The target is a GFA family protein from Pseudomonadota: MLTGSCHCGRLNWRFDGAPHEATICNCSVCRRYGVIWIYGYEADGVSVTGDSRIYKTDRARLEFHFCPDCGCITAWRMAEATADGRRRMAVNLRLTEDQDVIRTIPLGRYDGLHETGEMKRDGRMVADLMP

The starting binder is a nanobody, numbered sequentially along its chain: EVQLVESGGGLVQPGGSLRLSCAASGSSFSWADLAWYRQAPGKGRELVAGIDFQGKPYYADSVKGRFTISRDNAKNTLYLQMNSLRPEDTAVYYCAFDPIFPADSDDYLYWGQGTLVTVSS

Nothing here was measured: the structures and all effects on binding are a model's predictions.

Binder Y108, in CDR3, only grazes target R61. What does Y108I do to the starting design, our reference?

Prediction: The candidate ranks about the same, so the reference stays. Isoleucine also just brushes R61, suggesting that the ring contributes little in this pose.

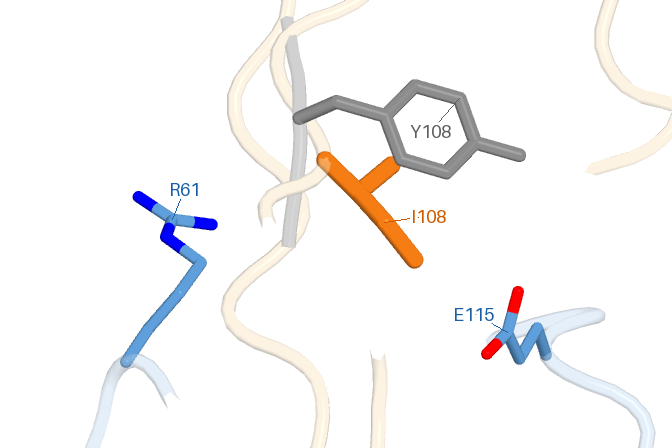
Y108I near target R61 and E115, with the old side chain gray, the new one orange and target residues blue. The close-ups each come from a single predicted structure, whose polar contacts are dashed; only those that persist from model to model count as bonds in the text.

In CDR1, binder S27 rests against target T116 and hydrogen bonds to its backbone. What happens with S27F?

Prediction: The effect is negative, and we keep serine. The candidate cannot be placed reliably on the target, so its contacts are unknown. Phenylalanine has no hydroxyl for that bond and may be too bulky so near the target's backbone.

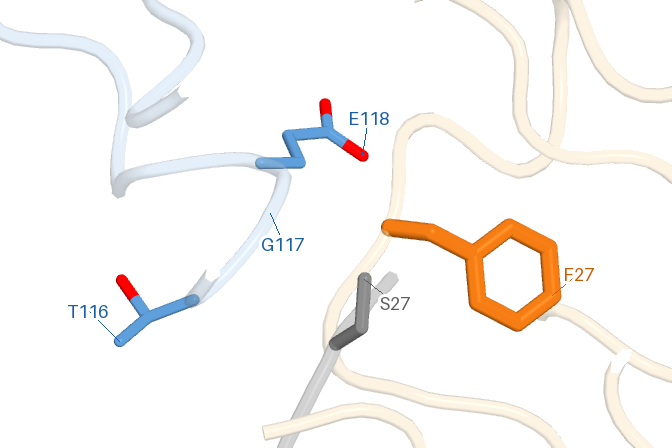
S27F with target T116, G117 and E118.

Binder F101, in CDR3, lies against target E115. How does F101G, which removes the side chain, compare?

Prediction: The effect is neutral, and the reference stands. G101 makes a backbone hydrogen bond to target Y110, as does binder P99, while binder I100 loses its own bond to Y110 and its contact with target Y39. The loop seems to exchange one set of contacts for a comparable one.

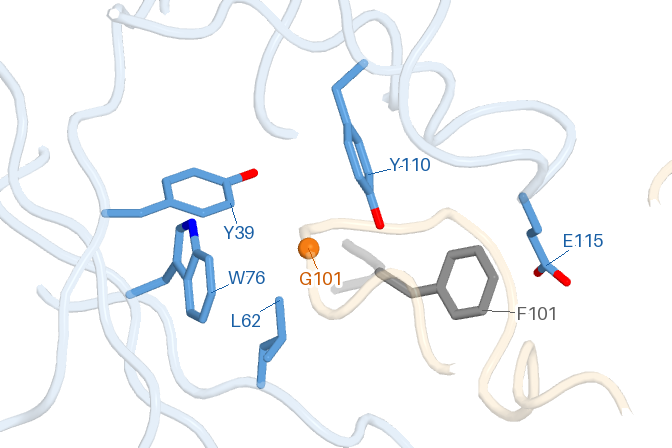
F101G with target Y39, L62, W76, Y110 and E115.

In CDR2, binder D52 touches target Y41 and forms a salt bridge with target R86. Where does D52Y rank?

Prediction: Lower, so aspartate stays. Tyrosine reaches target Y41, T82, D84 and R86, hydrogen bonding to the last two, but the salt bridge is gone, as is the bond from binder I100 to target Y110. A wider footprint apparently does not make up for the lost charge pair.

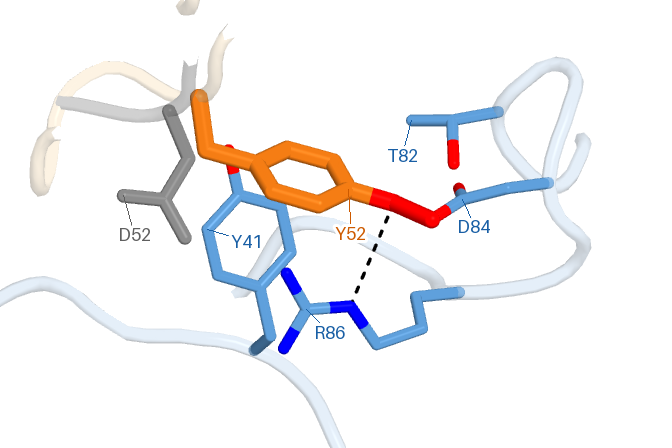
D52Y with target Y41, T82, D84 and R86.

Binder S28 hydrogen bonds to target E118, binder D52 pairs with target R86, and binder D104 skims target S28 and V29. What follows from S28G, D52L and D104H together?

Prediction: The effect is strongly negative, and none is kept. The model finds no dependable placement. Losing both a hydroxyl and a salt bridge could explain this, but we cannot divide the blame among the changes.

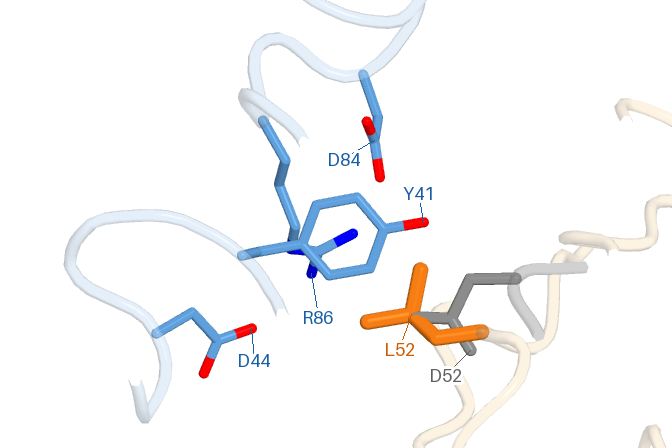
D52L with target Y41, D44, D84 and R86.

Binder Y58, in CDR2, contacts target A83 and D84. In CDR3, binder P102 sits against target C27 and G112, and binder D106 forms a salt bridge with target R59. How do Y58F, P102S and D106P fare as a set?

Prediction: This candidate ranks far higher and becomes the reference. F58 still meets D84, and P106 leans on target E115 in place of the salt bridge. S102 keeps proline's neighbors and adds a hydrogen bond to the backbone of G112. Binder W31 also gains a hydrogen bond to target E21 and contact with target G108. Moving a proline may reshape CDR3 helpfully, though the credit belongs to the set.

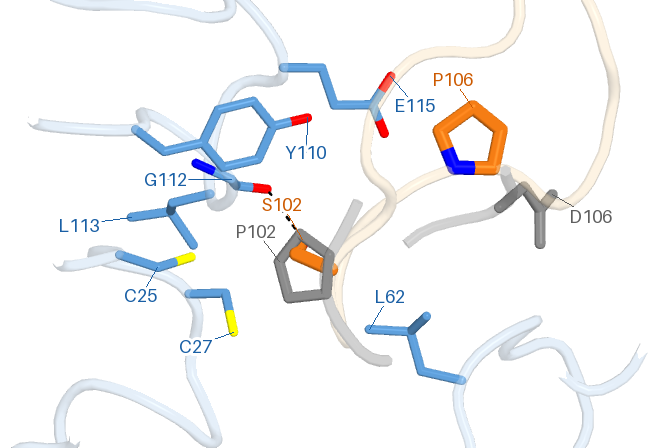
P102S and D106P with target residues including C27, Y110, G112 and E115.

Binder D33, in CDR1, hydrogen bonds to target Y41 and pairs with target R88. Binder F101 now touches target R61 and L62, and binder S102 bonds to target G112. What comes of D33F, F101M and S102W?

Prediction: The effect is strongly negative, and all three are dropped. F33 lies along target T82, A83 and D84, without aspartate's polar bonds. M101 has only glancing contacts, and W102 meets target C27 and E115 but loses the G112 bond. Binder W31 also loses target E21's hydrogen bond. Replacing small polar groups with rings may be the cost, but no change is isolated.

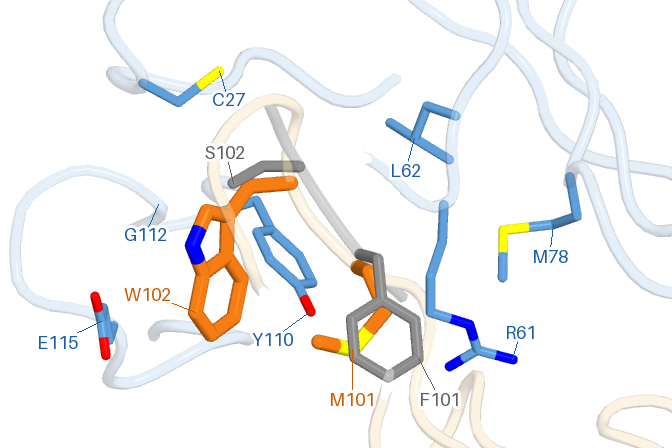
S102W and F101M with target residues including C27, L62, Y110, G112 and E115.

Binder S102 nestles against target C27 and G112, bonding to the latter's backbone. What about S102E alone?

Prediction: The candidate ranks lower, so serine remains. Glutamate makes only faint contact with target L62, G112 and E115, and the hydrogen bond disappears. The site probably suits a short hydrogen bond donor, whereas glutamate is longer, cannot donate when charged, and brings an acid near E115.

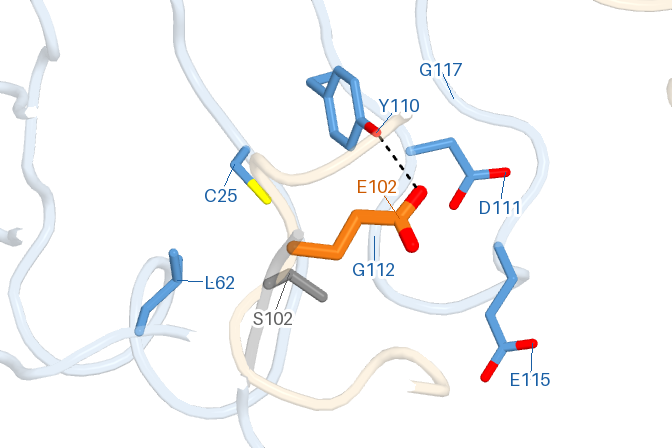
S102E with target residues including L62, Y110, G112 and E115.

Back in CDR1, binder S28 lies against target G117 and E118. What is the effect of S28H?

Prediction: It is negative by a wide margin, and the reference holds. Histidine hydrogen bonds to the backbone of G117 but leaves E118. Binder S30 loses its packing against E118 too, and binder W31 parts from target G108 and R109. The ring seems to win a local bond by displacing its neighbors.

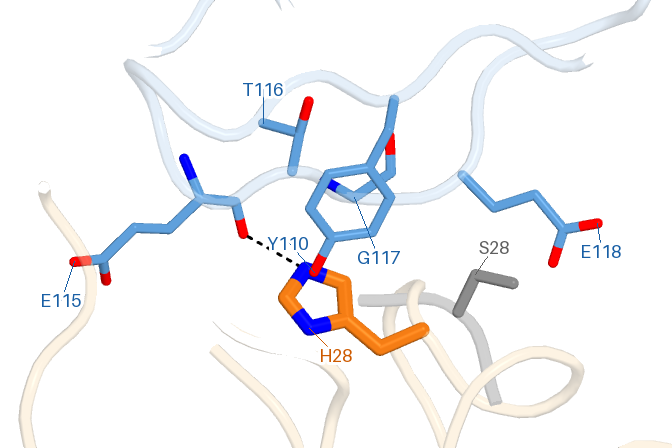
S28H with target Y110, E115, T116, G117 and E118.

Binder G26, also in CDR1, only brushes target E115 and T116. How does G26L compare?

Prediction: It ranks far lower, and glycine stays. Leucine finds no lasting partner, while binder W31 loses target E21 and binder S30 no longer rests against target E118. Glycine can adopt backbone angles that other residues resist, so it may shape the loop for the residues that do make contact.

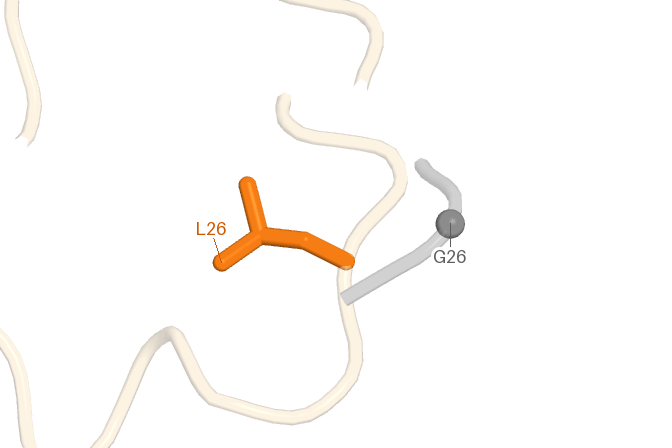
G26L, with the old binder overlaid on the new pose and no target residue near enough to draw.

Binder F101 rests against target R61 and L62. What does F101P do?

Prediction: The effect is positive, giving us a new reference. Proline contacts target L62, W76 and M78, and binder A103 gains a backbone hydrogen bond to target T57. A compact ring plausibly suits this hydrophobic patch while stiffening CDR3. Glycine's neutral result in the starting design likewise suggests that a large side chain is unnecessary.

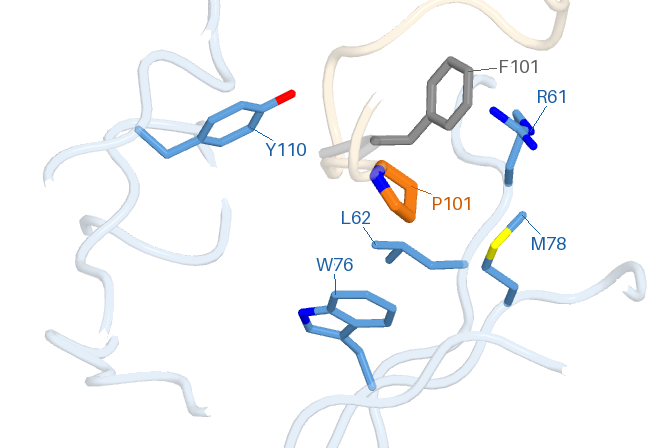
F101P with target R61, L62, W76, M78 and Y110.

Binder D33 still hydrogen bonds to target Y41 and forms a salt bridge with target R88. What if D33R reverses its charge?

Prediction: The candidate ranks lower and is set aside. Arginine touches target T82 and R88 but makes neither polar bond, and binder S27 and S28 lose contacts along target E115 to G117. Trading an acid for a base beside R88 is a likely cause.

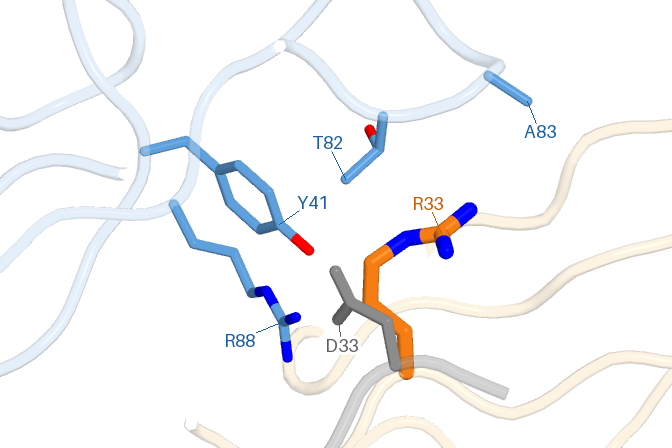
D33R with target Y41, T82, A83 and R88.

Binder W31 hydrogen bonds to target E21 and also touches target T23, Y39, G108, R109, Y110 and E118. Binder F58 meets target A83 and D84, and binder S102 bonds to target G112. How do W31F, F58H and S102P fare together?

Prediction: A large negative effect leaves the reference in place. F31 keeps E21, Y39 and E118 as neighbors, but covers less surface and lacks the ring NH for bonding to E21. H58 keeps the same partners, while P102 loses the G112 bond. The losses at 31 and 102 are plausible causes, though this candidate cannot separate them.

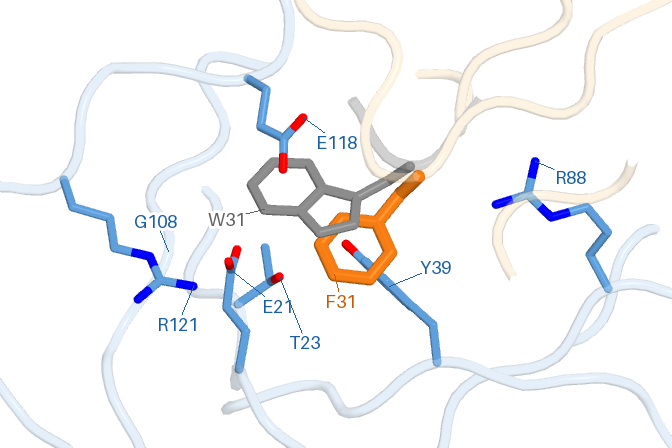
W31F with target residues including E21, T23, Y39, G108 and E118.

In CDR3, binder D104 touches target L113 and hydrogen bonds to both the side chain and backbone of target S28. Where does D104E rank?

Prediction: About level with the reference, which we keep. Glutamate makes the same contacts, so the site appears to accept either length of acid.

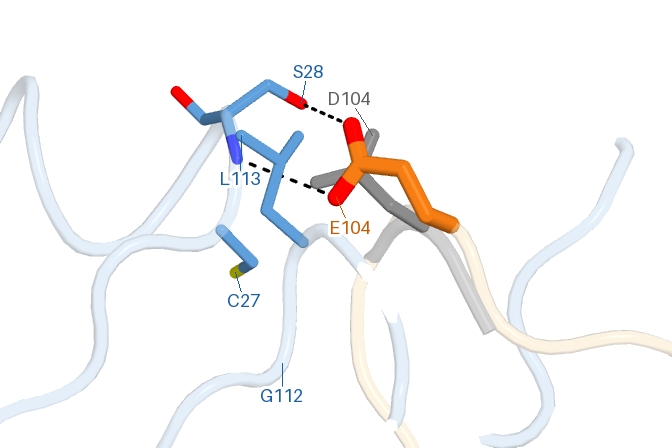
D104E with target C27, S28, G112 and L113.

Binder D98, in CDR3, forms a salt bridge with target R61. What happens with D98Y?

Prediction: The candidate ranks higher and takes over as the reference. Tyrosine gives up the salt bridge and settles against target T82 and A83. Binder D33 gains a hydrogen bond to T82, and binder P101 exchanges target W76 for R61. Like-charge approaches also disappear, between binder D52 and target D84 and between binder K56 and target R86. A better fit along this target loop probably outweighs the lost pair.

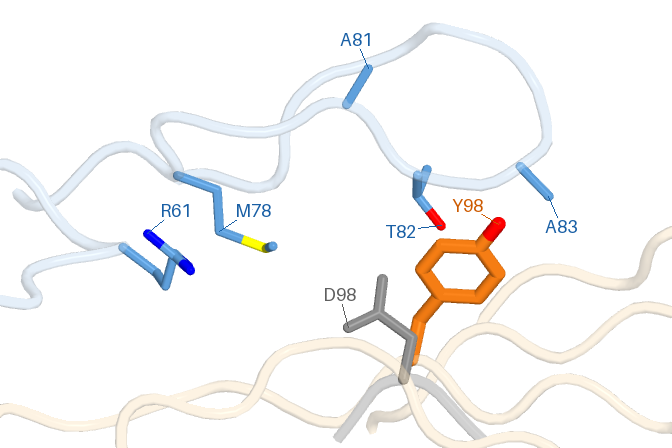
D98Y with target R61, M78, A81, T82 and A83.

The best design overall carries Y58F, D98Y, F101P, P102S and D106P, and ranks far higher than the start, with a confidently predicted interface: EVQLVESGGGLVQPGGSLRLSCAASGSSFSWADLAWYRQAPGKGRELVAGIDFQGKPFYADSVKGRFTISRDNAKNTLYLQMNSLRPEDTAVYYCAFYPIPSADSPDYLYWGQGTLVTVSS

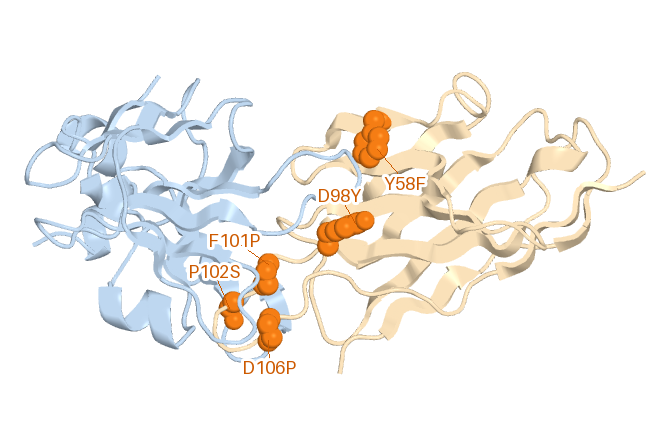
The final complex, with the target pale blue, the binder pale orange and the side chains that differ from the start as orange spheres.

What, then, does this target want from a binder? In CDR1, the predictions favor glycine at 26 and small serines at 27 and 28, beside target E115 to E118. Tryptophan at 31 spans target E21, Y39 and Y110, and acids at 33 and 52 pair with target R88 and R86. Binder F53 and I100, never varied, add hydrophobic contact around target Y39.

In CDR3, the predictions favor tyrosine at 98 against target T82 and A83, proline at 101 by target L62 and M78, and serine at 102 for the backbone of target G112. Either acid at 104 suits target S28. Binder F58 and P106 are supported only as part of a set.

They argue against bulk at 26 to 28, a long side chain at 102, and giving up the acids at 33 and 52. Salt bridges need judging individually, since the best design does without those that binder positions 98 and 106 once made.